Scientist: What surface does the binder cover on Immunity protein 10 from Comamonadaceae? Here are the sequences.

Target: MRTQPNLTTRVLHAQCSASAYDACYEMAFVYCQDPAQRYCFSLTRYPERDEMELMVSDQVLTQVNDLDLSLDGSVLTARLDAGVADQLDGTGQYVIHLEASDEELQQLVLALEKIFEGKQGFKQVL

Starting minibinder: NDEERREIMARLSDAIANLMSSPPTDEEIEEARALVAELRGNPGLRRPERPAAYFLQRLIAEESQ

Predicted complex (target, then binder):
């Protein structure tokens, strides 16, 4: 019998841009980039679509209906199902230490609330 | 076209790395502006590279004088 770890964790230290609605492209998004690793974690949702686009490593993307995502202070944690991780780069969990002002964190929360509208995967730890 | 999209994303990733890790040259800043402009086209079109382009635009603004 073979034992396989089902969880690979990537820790990022990132800056983030977020918008609950970009009038030019009519989308909600979050984009976090760790420059030392040259690695992104990005979520996008279009108003007429149920699925989110999840992009990591700037090169691989997939669509998911929901995602286990929590924000605790300035730490964003995402857990991916094994099938989703396999469609990307195999990473199953992200711990993202955000370098963000209070105003940037507020914009992040507004964007995530829009992206997860009608979904249960986003939790804010107060 | 997936190949074209991957090439655009590679250019975006390189531009982001250049602006985040060292003072960029004028040529690097102009390339970044051109990429952002290319991707801010029709507001109704979906382009998965657009969040990266907005992040890059923010970096450009921070580097500008």
């Amino acid at each position: 019998m073979r034992t396989q770890p089902n969880l690979t964790t990537r820790v990022l230290h990132a800056q983030c841009s977020a918008s609950a609605y970009d009038a030019c492209y009519e989308m909600a998004f979050v984009y976090c980039q760790d420059p030392a690793q040259r690695y992104c974690f990005s979520l996008t949702r279009y108003p007429e679509r149920d699925e989110m686009e999840l992009m990591v490593s700037d090169q691989v993307l997939t669509q998911v209906n929901d995602l286990d995502l929590s924000l605790d202070g300035s730490v964003l944690t995402a857990r991916l199902d094994a099938g989703v991780a396999d469609q990307l780069d195999g990473t199953g969990q992200y711990v993202i230490h955000l370098e963000a002002s209070d105003e940037e964190l507020q914009q992040l929360v507004l964007a995530l609330e829009k992206i997860f509208e009608g979904k249960q995967g986003f939790k804010q730890v107060l | 076209n997936d190949e074209e999209r991957r090439e655009i994303m590679a250019r975006l990733s390189d531009a982001i790395a250049n602006l985040m890790s060292s003072p960029p040259t004028d040529e690097e800043i102009e390339e970044a502006r051109a990429l952002v402009a290319e991707l801010r086209g029709n507001p109704g079109l979906r382009r998965p590279e657009r969040p990266a382009a907005y992040f890059l635009q923010r970096l450009i603004a921070e580097e500008s004088q």

Colleague: It covers a face of strands and adjoining loops, including the target's aromatic Tyr25, Phe29 and Tyr31 and acidic Asp22 and Asp58. The binder's first and third helices make most of the contacts. Every structure and outcome here is computed, not measured.

Scientist: Each trial edits the best design so far, the parent. What does R50K do in the third helix?

Colleague: It is predicted to bind better, and becomes the parent. Lys50 keeps arginine's contact with target Tyr25 and adds Met27. Binder Arg47 gains hydrogen bonds to target Thr44, while binder Tyr54 loses its bond to Asp22. Lysine's slimmer tip may fit more easily here.

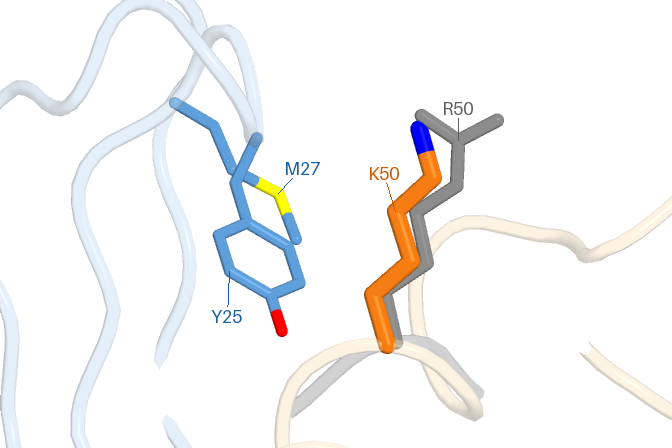
R50K with target Tyr25 and Met27, showing the old side chain in gray, the new in orange and the target's residues in blue. Throughout, dashed lines are the polar contacts of just the one model drawn; the text follows the consensus of the predictions, so the two can differ.

Scientist: And I16T, in the first helix?

Colleague: That is predicted to bind worse. Ile16 rests against target Tyr31, whereas threonine only grazes Gln33, and binder Ser13 loses its hydrogen bond to Asp58. A smaller, more polar side chain probably covers this patch less well.

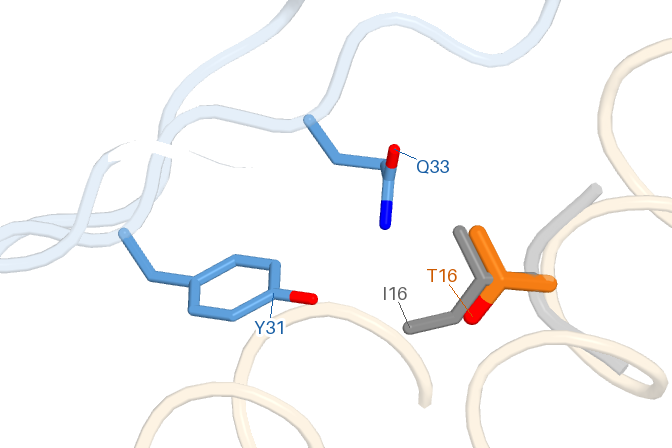
I16T with target Tyr31 and Gln33.

Scientist: What about R47S, in the third helix?

Colleague: Predicted binding is worse. Arg47 hydrogen-bonds to target Thr44, including its backbone, and lies against Tyr46 and Glu53. Serine just brushes Met27 and Tyr46, and seems too short to replace those contacts.

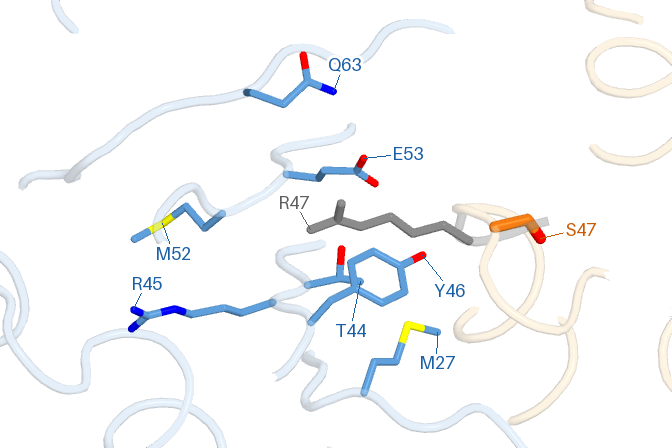
R47S with target residues including Thr44, Tyr46 and Glu53.

Scientist: How does A52R fare, along the same helix?

Colleague: It is predicted to bind far better, and is carried forward. Alanine simply touches target Tyr31. Arginine keeps that contact, hydrogen-bonds to Tyr31 and the backbone of Asp58, and forms a salt bridge with Asp58. Its reach and positive charge probably explain the gain, even though binder Ile16 loses touch with Tyr31.

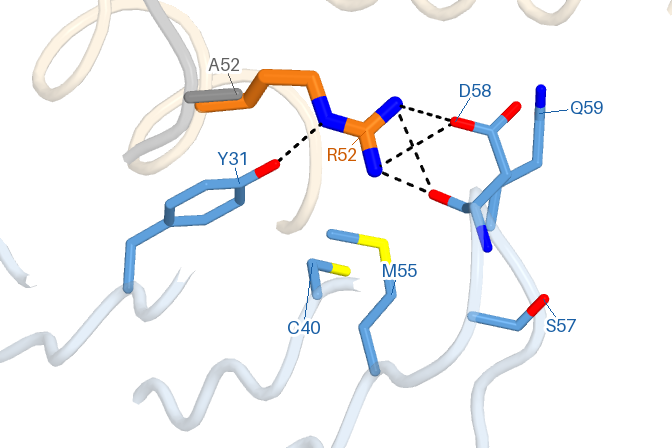
A52R with target residues including Tyr31 and Asp58.

Scientist: What happens next door with P51A?

Colleague: This variant is predicted to bind better, so the parent now carries R50K+A52R+P51A. Ala51 keeps proline's contacts with target Phe29 and Tyr31 but gives up Thr44. Binder Arg47 also loses hydrogen bonds, so the contacts don't readily explain the gain. Alanine may suit the helix better, since proline lacks a backbone amide hydrogen.

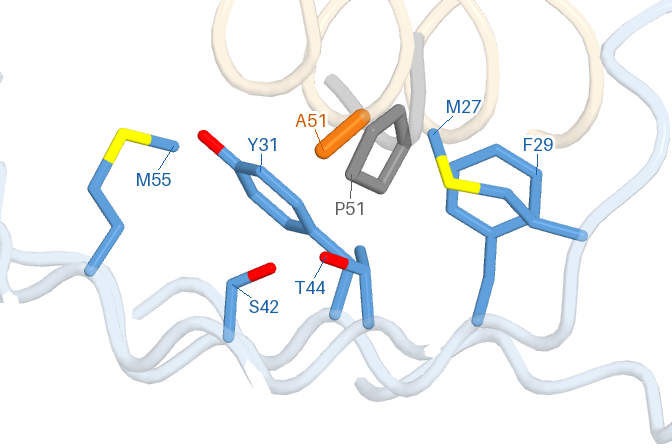
P51A with target residues including Phe29, Tyr31 and Thr44.

Scientist: And P48V, near the start of that helix?

Colleague: The prediction is worse binding. Valine retains proline's contacts with target Met55 and Leu61 and adds Glu53, but binder Lys50 loses a hydrogen bond to Tyr46, and Tyr54 loses one to the backbone of Ala18. Proline often suits a helix's first turn, where it may help position what follows.

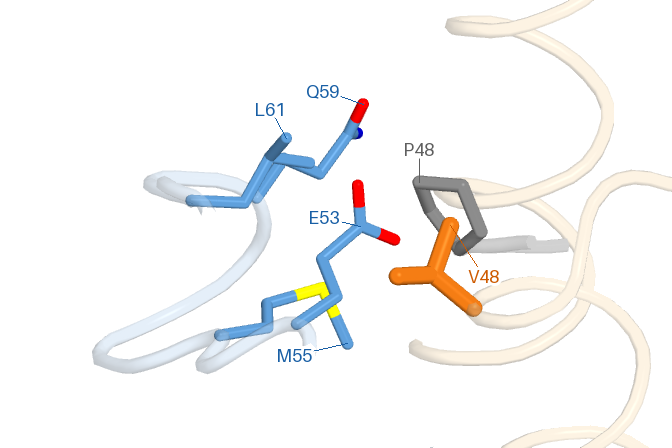
P48V with target Glu53, Met55, Gln59 and Leu61.

Scientist: What does A53L do?

Colleague: It is predicted to bind far worse. Binder Ala53 sits against target Tyr25, and with leucine there is no reliable placement of the binder. The space may be too tight for more bulk.

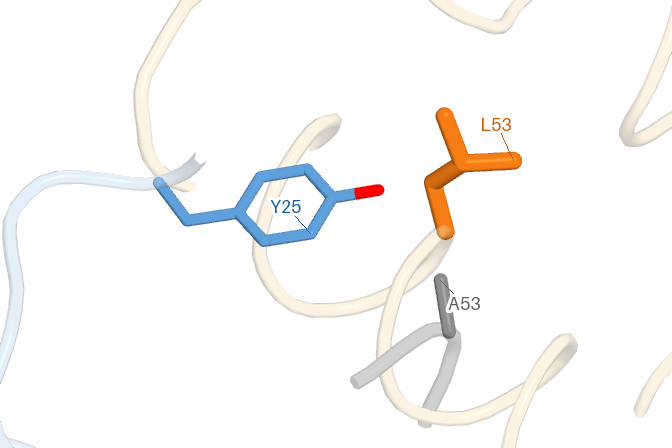
A53L with target Tyr25.

Scientist: Back in the first helix, what about M9R?

Colleague: Binding is predicted to be worse. Met9 touches target Met55 and Gln59. Arginine hydrogen-bonds to Gln59 but leaves Met55, and binder Tyr54 loses a hydrogen bond to Ser19. The new polar contact apparently doesn't make up for the lost nonpolar one.

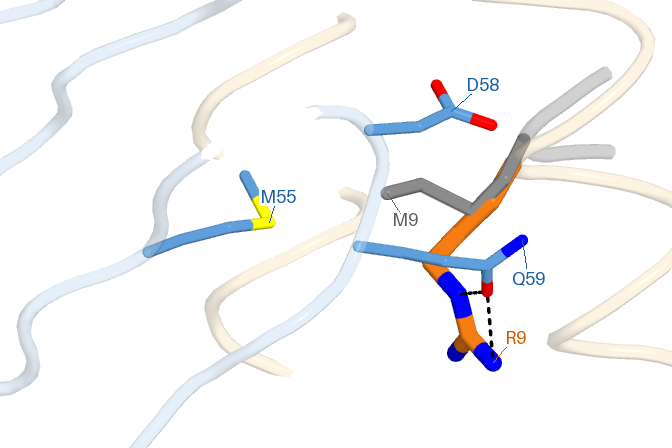
M9R with target Met55, Asp58 and Gln59.

Scientist: How does Y54I compare?

Colleague: It is predicted to bind about the same, so the parent stays. Binder Tyr54 spreads across target Ser17, Ala18, Ser19, Asp22, Tyr25 and Phe29, hydrogen-bonding to Ala18 and Ser19. Isoleucine keeps only Asp22, Tyr25 and Phe29. Those bonds look dispensable, though a new one from binder Arg58 to Ser17 may compensate.

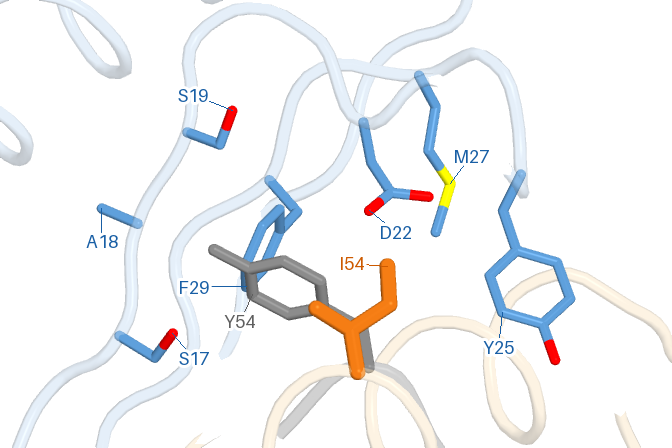
Y54I with target residues including Ser19, Asp22, Tyr25 and Phe29.

Scientist: And R52D?

Colleague: Far worse binding is predicted, and the binder has no trustworthy modelled position. Aspartate cannot reproduce Arg52's salt bridge with target Asp58 and is probably too short for its bond to Tyr31. It would also bring negative charge toward an acidic residue.

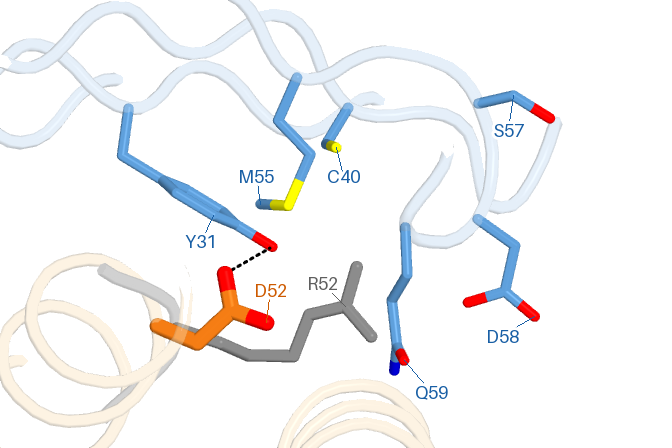
R52D with target residues including Tyr31 and Asp58.

Scientist: What about Q57I, later in the third helix?

Colleague: It is predicted to bind worse. Glutamine lightly touches target Asp22, Cys24 and Tyr25, while isoleucine only skims Tyr25. Binder Lys50 loses its bond to Tyr46, and Ala51 leaves Phe29. Such faint direct contacts explain little, so the effect may be indirect.

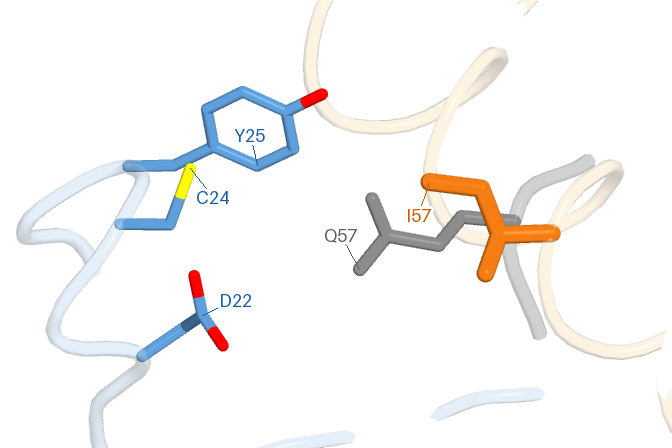
Q57I with target Asp22, Cys24 and Tyr25.

Scientist: Does R58Q change anything?

Colleague: Predicted binding is essentially unchanged, and the parent is retained. At binder position 58, both arginine and glutamine lie against target Ser17, suggesting that this contact needs no positive charge.

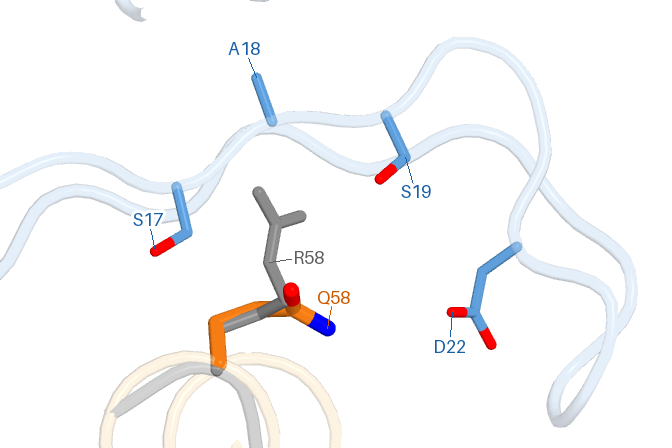
R58Q with target Ser17, Ala18, Ser19 and Asp22.

Scientist: What does R40L do, in the second helix?

Colleague: The variant is predicted to bind worse. Arg40 reaches target Cys24, but leucine makes no lasting contact with the target. Binder Ala51 and Ala53 also lose their contacts with Tyr31 and Tyr25, respectively. Arginine's length may help steady this edge of the interface.

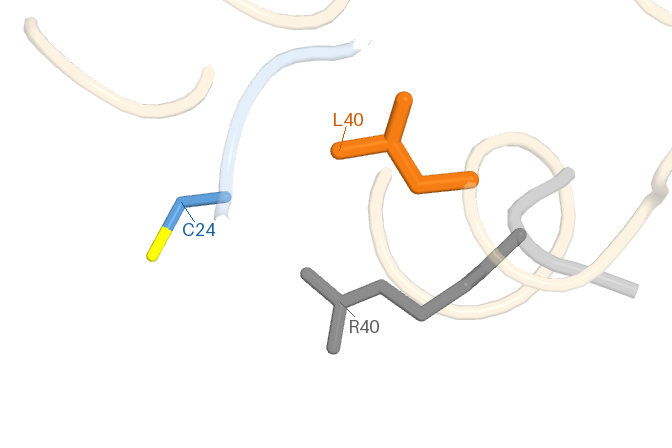
R40L with target Cys24.

Scientist: And F55L, in the third helix?

Colleague: That is predicted to bind far worse, with no dependable bound arrangement. Phe55 lies across target Ser17, Tyr31 and Gln33. Leucine is also hydrophobic, so the ring's size and flat shape are probably what matter against these strands.

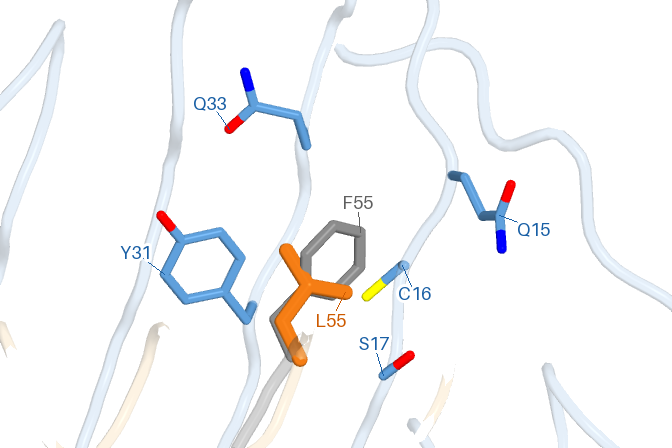
F55L, laid onto the parent's pose, with target residues including Ser17, Tyr31 and Gln33.

Scientist: How does Y54F fare?

Colleague: It is predicted to bind much as the parent does, and isn't adopted. Phenylalanine keeps most of tyrosine's footprint but loses contact with target Tyr25 and the hydrogen bonds to Ala18 and Ser19. Together with Y54I, this suggests that nonpolar bulk is enough here.

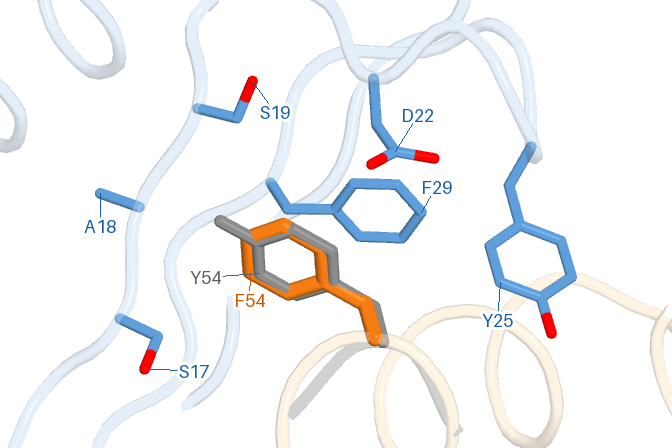
Y54F with target residues including Ala18, Ser19, Asp22 and Phe29.

Scientist: What about I16N?

Colleague: Predicted binding is far worse, and the binder's placement becomes uncertain. In this parent, Ile16 rests against target Gln33. Asparagine, like threonine earlier, replaces hydrocarbon with a polar group, so this position appears to need a nonpolar side chain.

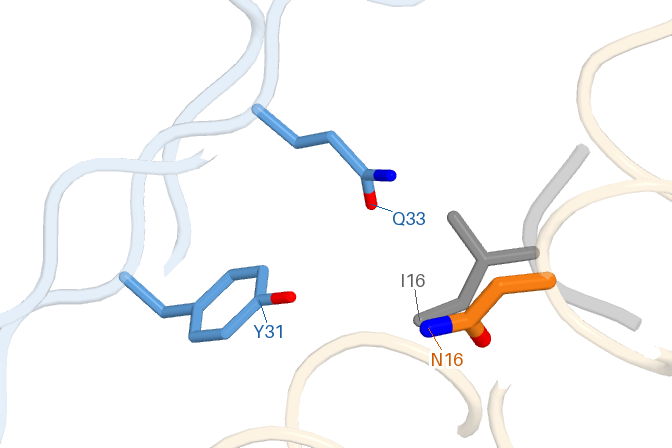
I16N with target Tyr31 and Gln33.

Scientist: And K50Y?

Colleague: It is predicted to bind far worse. Tyrosine keeps lysine's contacts with target Tyr25, Met27 and Phe29, but trades the hydrogen bond to Tyr46 for one to Asp22. Binder Arg40 leaves Cys24, and Ala53 leaves Tyr25. The rigid ring may displace its neighbours, though the contacts don't fully explain so large a drop.

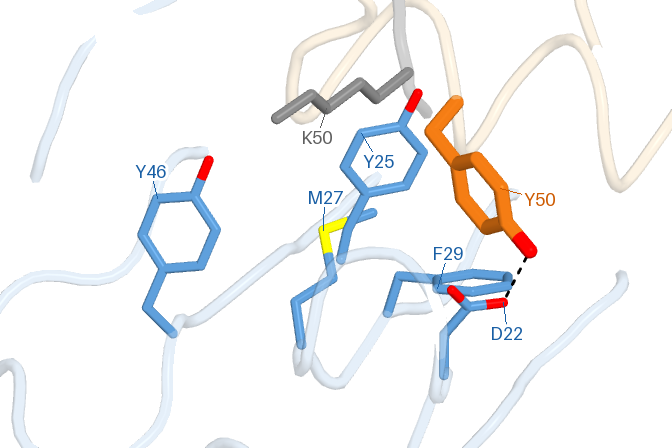
K50Y with target Asp22, Tyr25, Met27, Phe29 and Tyr46.

Scientist: Which design comes out best overall?

Colleague: R50K+A52R+P51A, which is predicted to bind far better than the start and has a confidently modelled interface.

Final design: NDEERREIMARLSDAIANLMSSPPTDEEIEEARALVAELRGNPGLRRPEKARAYFLQRLIAEESQ

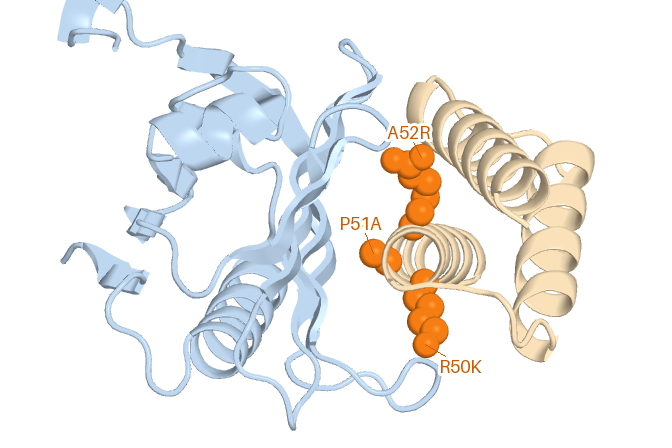
The whole final complex, with the target in pale blue, the binder in pale orange and the side chains that differ from the start as orange spheres.

Scientist: So what does this target want from a binder?

Colleague: The predictions favor a third helix with Arg52 reaching target Tyr31 and Asp58, Phe55 covering Ser17, Tyr31 and Gln33, and slender Lys50 along Tyr25, Met27 and Phe29. They prefer small alanines at binder positions 51 and 53, proline at 48 and glutamine at 57. Nonpolar Met9 and Ile16 give support from the first helix, and long Arg40 and Arg47 reach the edges. Position 54 tolerates other bulky hydrophobic residues, and 58 accepts glutamine.

The changes to avoid, on these predictions, are above all an acid at binder position 52, extra bulk at 53, an aromatic ring at 50, loss of the ring at 55 and a polar residue at 16.